Engineer: How does a small protein grip a surface that offers mostly small side chains and exposed backbone, with scattered charges? That is the problem at this site on putative glutamate--cysteine ligase 2 from Actinomycetes.

The target sequence is: MEEEFLLVDAESRAAVPLAREVLARVGGLPGGEVHGELHATQVEFASGVCTRVDELREQLTGGRRRLARAARDVGALLVPAGAPVLGGAPPPRLEDERFGRITELYRGQVADYQCCGCHVHVGVPDRETAVAVLNHLRPWLPTLLALSVNSPFAHGRDTGFGSWRMVEQSRFPGSGVPPRFASAAAYDAAVDRLVACGVVVDRGMSFWLARLSPRYPTVEVRAADTAATVDRAVAQAVLTRALVDRALADLAEGREGPDLDDQVLAAAVWTASRYGLDGPGVDPWRGVRVPATDLVAALARHVGITQVEAEDGGARMQRRLAAGPELSGVRGTMEAGAGGRAPGEAEVGGSGSENLVAVVDALAAACIGEPEPGNPPS

The starting minibinder, 63 residues long, is: MWYRMTYTLDTTDPKQVEKALEFFRDLVEFLRRNVKARTFESEITVKRDGDKTNVRVYIEMEV

A model of the two together, with the target as the first chain:
Amino acid sequence: MEEEFLLVDAESRAAVPLAREVLARVGGLPGGEVHGELHATQVEFASGVCTRVDELREQLTGGRRRLARAARDVGALLVPAGAPVLGGAPPPRLEDERFGRITELYRGQVADYQCCGCHVHVGVPDRETAVAVLNHLRPWLPTLLALSVNSPFAHGRDTGFGSWRMVEQSRFPGSGVPPRFASAAAYDAAVDRLVACGVVVDRGMSFWLARLSPRYPTVEVRAADTAATVDRAVAQAVLTRALVDRALADLAEGREGPDLDDQVLAAAVWTASRYGLDGPGVDPWRGVRVPATDLVAALARHVGITQVEAEDGGARMQRRLAAGPELSGVRGTMEAGAGGRAPGEAEVGGSGSENLVAVVDALAAACIGEPEPGNPPS
Amino acid sequence: MWYRMTYTLDTTDPKQVEKALEFFRDLVEFLRRNVKARTFESEITVKRDGDKTNVRVYIEMEV
Repeated sequence: MEEEFLLVDAESRAAVPLAREVLARVGGLPGGEVHGELHATQVEFASGVCTRVDELREQLTGGRRRLARAARDVGALLVPAGAPVLGGAPPPRLEDERFGRITELYRGQVADYQCCGCHVHVGVPDRETAVAVLNHLRPWLPTLLALSVNSPFAHGRDTGFGSWRMVEQSRFPGSGVPPRFASAAAYDAAVDRLVACGVVVDRGMSFWLARLSPRYPTVEVRAADTAATVDRAVAQAVLTRALVDRALADLAEGREGPDLDDQVLAAAVWTASRYGLDGPGVDPWRGVRVPATDLVAALARHVGITQVEAEDGGARMQRRLAAGPELSGVRGTMEAGAGGRAPGEAEVGGSGSENLVAVVDALAAACIGEPEPGNPPS
Repeated sequence: MWYRMTYTLDTTDPKQVEKALEFFRDLVEFLRRNVKARTFESEITVKRDGDKTNVRVYIEMEV
């Protein structure tokens, strides 16, 4: 499992380009690795291969705490938001030849693209099976997105969406739910066609919400915003694994993934990004609006899970704090560490009742909170 | 590791004082529920200085 995070300045809470400094300070990990992203304001934790939920939970908790400690040591906070909550100047890029090619291709589209996602890899036996599994996942990707929404604020303003990250990602060519593929060869031809059209820099670049990993024998699900808490990240991994397991079982009985209308699936993605769990979703089989919670319940029934909590990735958390009584002139500080300093002051930006400084601080604290002692999903 | 949060409003408007108290109570309750800290301390204070009122919340969590 891979989780992307924002780095913010501990005083201003604006995105800060300290990825190299943070990565250099990460100590020994119980498992997994840390990486940079396109922008120097982002870092990533990638877990190792996990076969148990408690193993994954331990690695995600450890990775988040090591990254958060390294960020604090350089005057930054680790923030699990799908988009930068507060605005700022366009970030500098990490120095890399491939990142240079990406920037040259997309120009203004990637200049402020600091979106943070959560990617789940699930092992599959071969590439033909992986494509057949991908076809089974297509109708569920919008519901996984709706469960994940954690980017209602971007660049100092209320976007009116649950996932602004998905709005930004949807602007790139070859985005959204992948096409249905008849074979691994058809999949490869589709990837090659995007490269030949010049709209991705290489075969390893994709904006699809699910794909075959270019490096590992896995299906990679990429629908979710980065999660505010470890428990919400684990929930995405559990549901994704369960969907793949069900797909494999269906395939063993000769049942293939449904042939669904691509425009209906695009509508489902948009609706999931707009409303999250707090309104309608689109039933991709019927092509109609239904309550988003009905689609969550349908997912749970499909994979044989008795209960899926109807909590999102963090958007409700962010909106609850930001939708407090209309205030102006609130100032706030947050410190993290072993000892205390006198708090600095930061102005709360914008107009109206939004308190985005408190949103950033709450996300940073919740990022490394103790996970619930929980029953494993059955 | 620990986190300390301080938020302050200075205002002459009594309606802003009420709004700040409601917001700070909501913030404390939200953090208590969602961070699951080993220790959690909070204090909301209101101080008057002439026409001005200072509303402050302090939150300390050990994670």

Analyst: The binder pairs its first strand with target backbone and lays its helix against the target's helices. Every structure and binding effect here is a model's prediction, presumably reasonable but never measured. Each mutant is compared with the reference, the best design up to that point. Residues numbered up to 63 are the binder's, and higher numbers are the target's.

Engineer: Start with Y7→H and F30→A. Y7, on the first strand, touches target G332 and A358 and hydrogen-bonds to D361. F30, on the helix, lies against M317, L321 and A362. Is the predicted effect on affinity positive, negative, or null?

Analyst: Negative. The mutant has no reliable placement on the target, so its contacts are unknown. Shrinking both aromatic side chains probably removes useful packing, but either could be responsible.

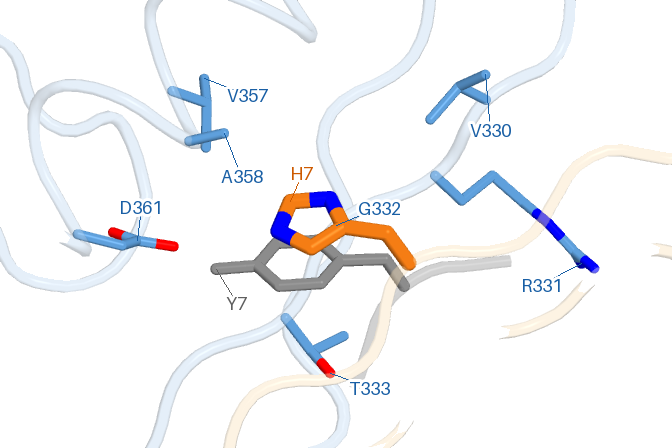
Y7→H is shown near target A358 and D361, with the old side chain gray, the new one orange and target residues blue. The close-ups each come from a single predicted structure, whose polar contacts are dashed; only those that persist from model to model count as bonds in the text.

Engineer: Take D26→E and L31→Y, both on the helix. D26 forms a salt bridge with target R320, and L31 touches A362. Is this mutant expected to bind worse?

Analyst: No, better, and it becomes the reference. E26 keeps the salt bridge, while Y31 rests on target A362 and A365 and hydrogen-bonds to the A362 backbone. Binder K19, F23 and L27 lose some packing. Tyrosine plausibly suits alanines, which leave room for a ring and expose backbone, though this pair cannot separate the two effects.

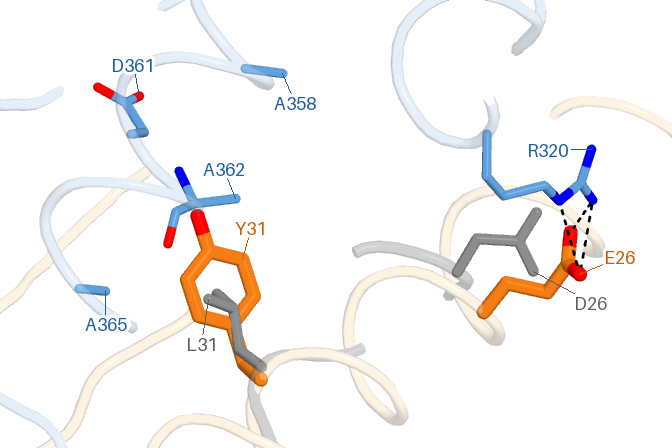
L31→Y and D26→E are shown with target R320, A362 and A365.

Engineer: Consider F23→I on the helix and K36→N in the following loop. F23 covers target L321, G324 and P325, and K36 touches P371. Is the mutant predicted to bind more tightly than the reference?

Analyst: No, far less tightly, with no dependable bound arrangement. Branched isoleucine may fit the glycine and proline surface less well than a flat ring, but the loop replacement could also contribute.

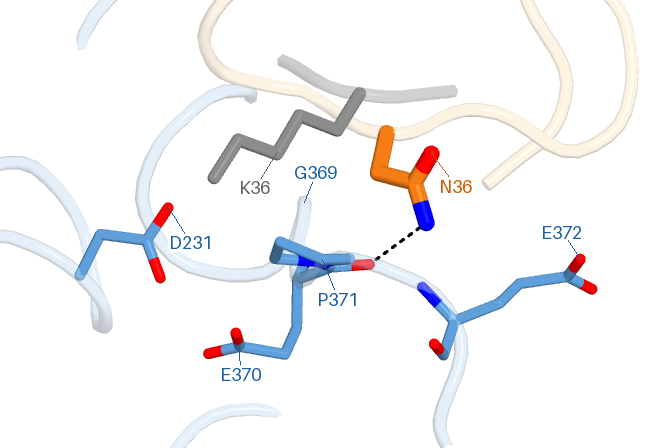
K36→N is shown beside target E370, P371 and E372.

Engineer: Now pair K36→N with Y31→F. K36 touches target P371, and Y31 has its alanine contacts and hydrogen bond. True or false: these replacements would cost some predicted binding.

Analyst: True, binding is lost in the model. F31 touches target D361, A362 and A365 but lacks the hydroxyl for that bond. N36 contacts E370 and E372 and bonds to the E370 backbone. Elsewhere the helix gains contacts and the first strand loses some. The missing hydroxyl is a plausible cause, though it is not isolated.

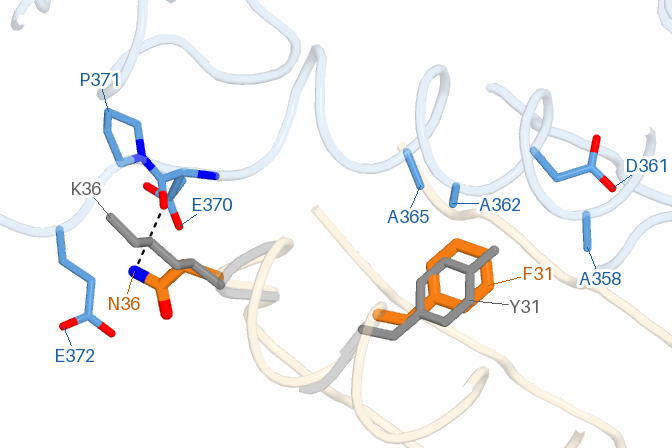
Y31→F and K36→N are shown with target A362, A365, E370 and E372.

Engineer: V35→S changes a loop residue that sits against target A365 and G369. Is the computed effect on affinity positive, negative, or null?

Analyst: Strongly negative. The model no longer places the binder with confidence. Valine probably supplies a nonpolar contact with these small residues that the shorter, polar serine cannot.

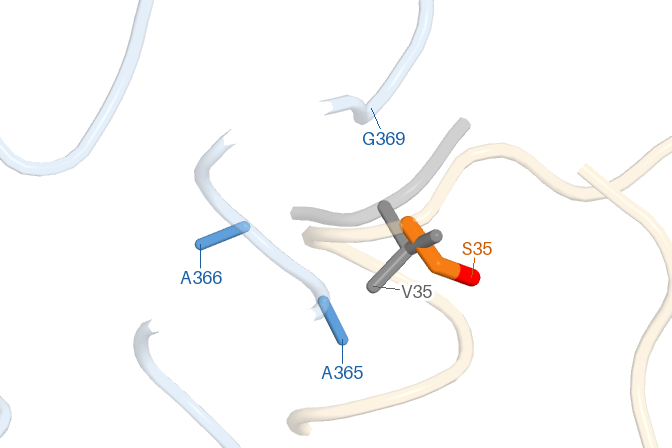
V35→S is shown near target A365, A366 and G369.

Engineer: On the first strand, take M1→W and Y7→L. M1 touches target I368, while Y7 now meets L327, V330 and A358 and bonds to D361. Is this mutant going to bind worse in the model?

Analyst: Yes, much worse, and no trustworthy pose emerges. Leucine cannot make the hydrogen bond, and tryptophan may crowd its surroundings. Both mutants lacking Y7 fare poorly, which suggests that it matters, but each carries another replacement.

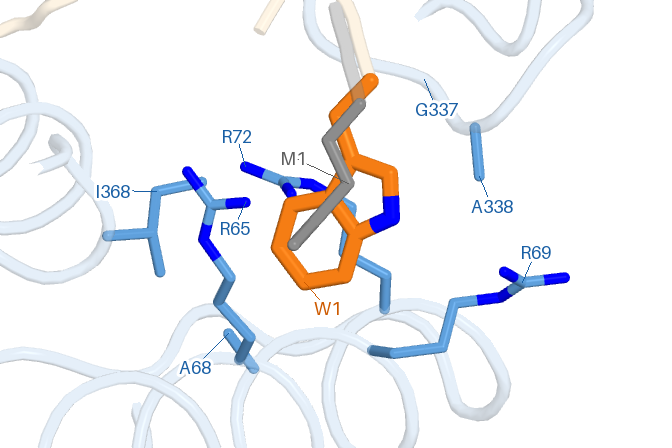
M1→W is shown among target R65, R69, R72 and I368.

Engineer: What about F23→V alone, where the ring covers target L321, G324 and P325? Is binding predicted to be tighter than the reference's?

Analyst: No, far weaker, and the binder's position is again uncertain. This time the loss belongs to position 23. A short, branched side chain probably cannot span that patch, which also fits the isoleucine result.

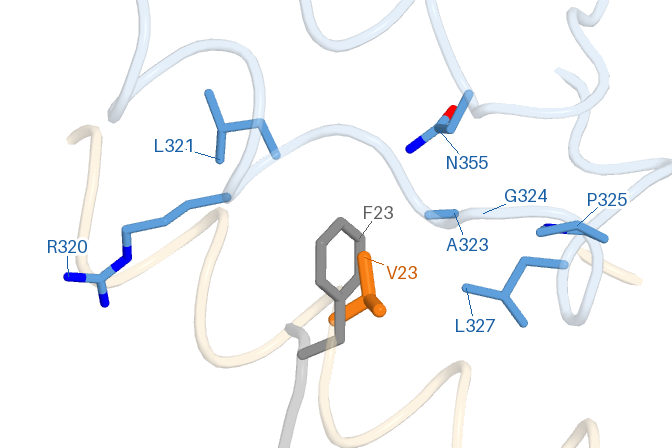
F23→V is shown with target L321, G324 and P325.

Engineer: R38, on the second strand, has no lasting contact with the target. True or false: R38→Q would cost some predicted binding.

Analyst: False; predicted binding is retained at about the same level, and the reference keeps R38. Q38 finds no steady partner either, so the charge here seems to matter little.

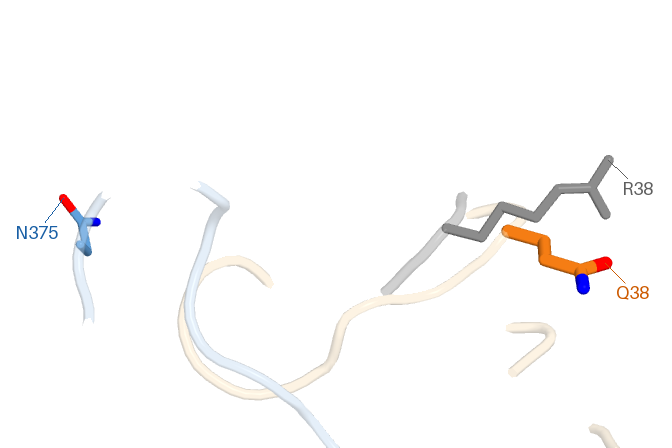
R38→Q is shown with target N375.

Engineer: Next come W2→Y and K36→F. W2, on the first strand, only grazes target M334, E335 and A336, and K36 rests on P371. Is the expected effect on affinity positive, negative, or null?

Analyst: Positive, and both are carried forward. Y2 touches target A338 and makes a hydrogen bond involving backbone with R72. F36 lies against E370 and P371, and its backbone bonds to that of G369. Aromatic rings often pack well on proline, which may help here, although either replacement could supply the gain.

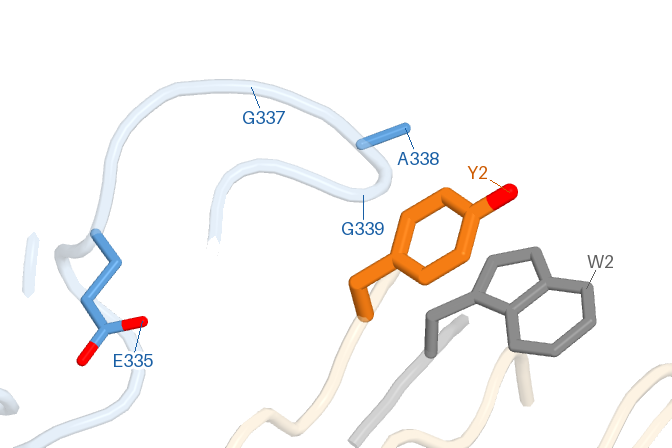
W2→Y is shown near target E335, G337 and A338.

Engineer: Try K19→L with F36→Y. K19, on the helix, just brushes target P325, and F36 has the contacts you describe. Is this mutant predicted to bind worse?

Analyst: Yes, worse. L19 still only brushes P325. Y36 keeps target E370 but loses P371 and the G369 bond. Binder Y2 loses its R72 bond and M5 its D361 contact, while E26 gains packing against R320. The added hydroxyl may unseat the loop's ring, but L19 cannot be ruled out.

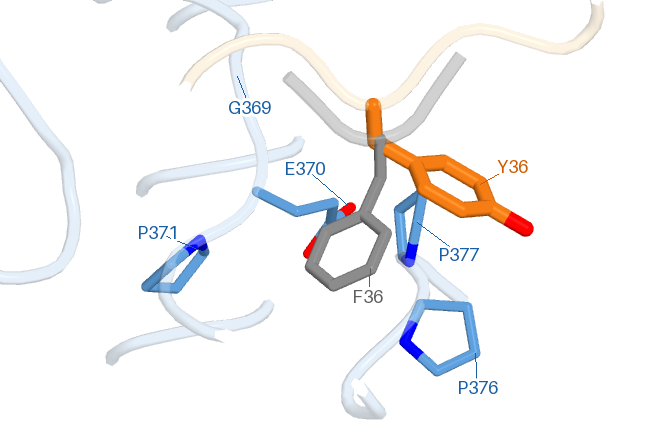
F36→Y is shown with target G369, E370 and P371.

Engineer: Now F24→M and R38→I. F24, on the helix, touches target L327, and R38 still has no steady partner. Does the modelled mutant bind more tightly than the reference?

Analyst: No, less tightly. M24 makes no consistent target contact, and I38 only skims S378. Binder M1 and M5 also lose contact with target R69 and D361, respectively. Losing the ring against L327 is a reasonable explanation, though isoleucine may share the blame.

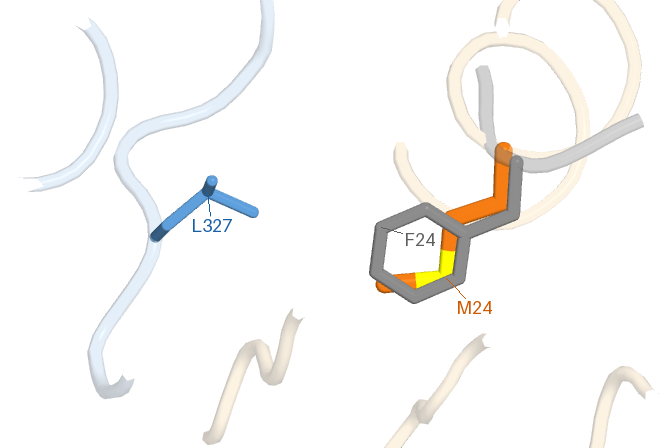
F24→M is shown beside target L327.

Engineer: V63 ends the third strand and touches target I368. True or false: V63→L would cost some predicted binding.

Analyst: False; it gains binding in the model and becomes the reference. L63 still touches I368, while binder M1 gains contact with I368 and Y3 with A364. The longer side chain may help this nonpolar cluster settle together.

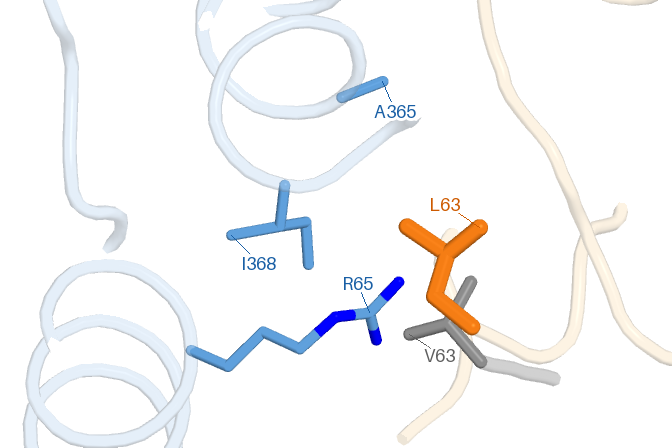
V63→L is shown with target R65, A365 and I368.

Engineer: E26→W replaces the helix residue that forms the salt bridge with target R320. Is the predicted effect on affinity positive, negative, or null?

Analyst: Positive, so W26 joins the reference. It lies against target R320 and L321. Arginine offers a flat charged group and a hydrocarbon stem, and covering it along with the neighboring leucine apparently outweighs the salt bridge.

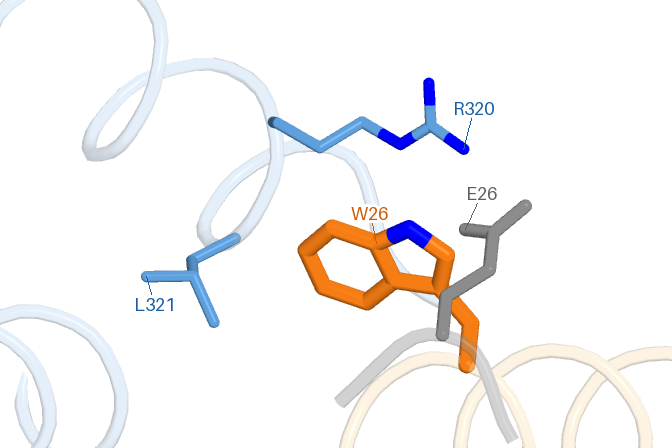
E26→W is shown with target R320 and L321.

Engineer: Take Y31→N and F36→N. Y31 covers target A362 and A365 and bonds to the A362 backbone. F36 bonds to G369 and now touches P371, P376 and P377. Is this mutant expected to bind worse?

Analyst: Yes, far worse. N31 scarcely reaches target A365, N36 touches only E370, and binder F30 loses A362. Small polar side chains probably leave the alanine and proline surfaces uncovered, though each position's share is unknown.

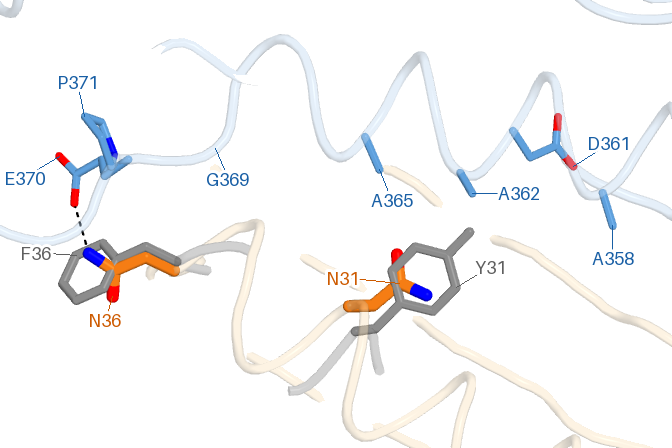
F36→N and Y31→N are shown with target A362, A365, E370 and P371.

Engineer: F30→L changes the helix residue now resting on target M317 and A362. Is this mutant computed to bind more tightly than the reference?

Analyst: No, much less tightly. L30 keeps M317 and touches L321 but loses A362. New contacts from binder Y2 to target E335 and from D10 to S328 do not compensate. The position seems to need phenylalanine's reach between M317 and A362, consistent with the earlier alanine mutant.

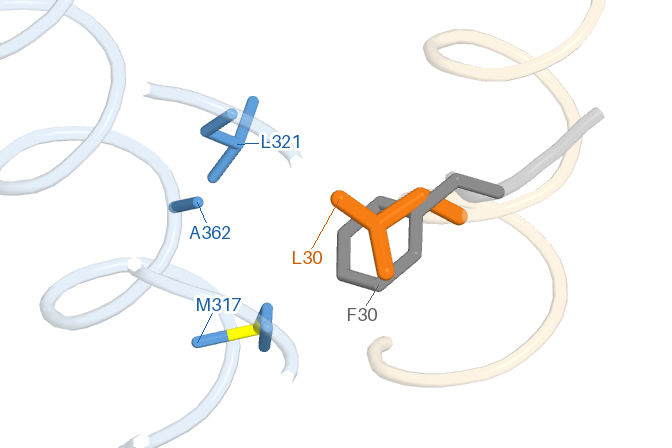
F30→L is shown with target M317, L321 and A362.

Engineer: Y31→L restores the starting residue where tyrosine covers target A362 and A365 and bonds to backbone. True or false: it would cost some predicted binding.

Analyst: True, a great deal of predicted binding is lost. L31 hardly touches A362, binder F30 loses A362, and F36 loses P377. This isolates tyrosine's advantage over leucine in this reference. Its ring and hydroxyl probably anchor the helix and steady the neighboring contacts.

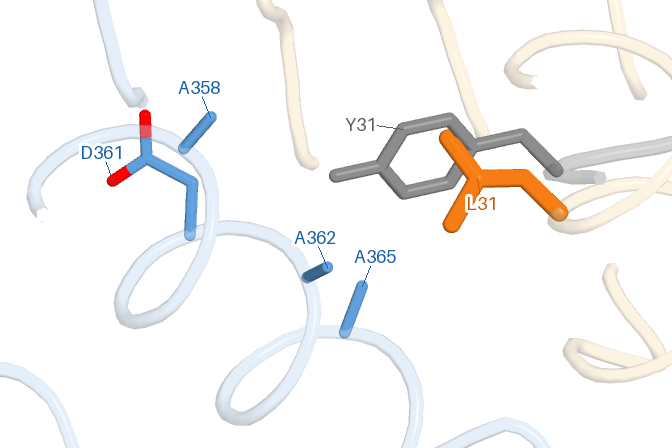
Y31→L is shown near target D361, A362 and A365.

Engineer: Which design comes out best overall?

Analyst: The one carrying W2→Y, D26→W, L31→Y, K36→F and V63→L relative to the start. It is predicted to bind far better than the starting design, with a confidently modelled interface.

Its sequence is: MYYRMTYTLDTTDPKQVEKALEFFRWLVEFYRRNVFARTFESEITVKRDGDKTNVRVYIEMEL

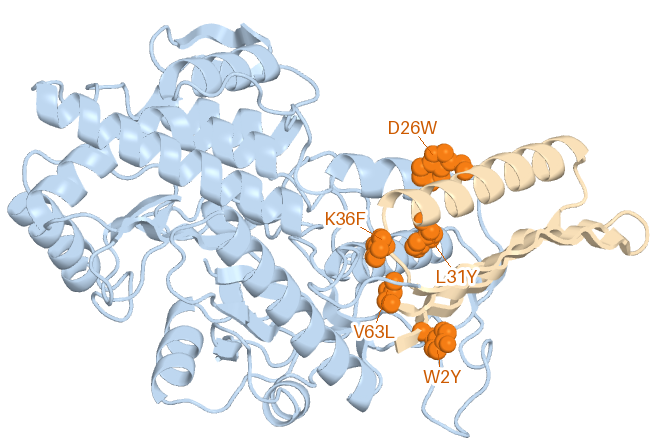
The whole final complex is shown with the target pale blue, the binder pale orange and the side chains that differ from the start as orange spheres.

Engineer: What does this target want from a binder?

Analyst: The predictions favor a paired strand flanked by broad nonpolar contacts. Binder R4, T6 and T8 pair their backbones with the target stretch from S328 to T333, and Y7 reaches D361. Along the helix they favor aromatic rings: F23 on target G324 and P325, W26 on R320 and L321, F30 between M317 and A362, and probably F24 on L327. Position 31 does best with tyrosine, which covers alanines and bonds to backbone. In the loop, the favored residues are nonpolar V35 and, on evidence from paired replacements, F36 against the target's prolines. Leucine is preferred to valine at position 63, beside target I368.

The predictions argue against smaller side chains at binder positions 23, 30 and 31, even hydrophobic ones, and against serine at 35. Less directly, they discourage replacing Y7 or putting asparagine or tyrosine at 36.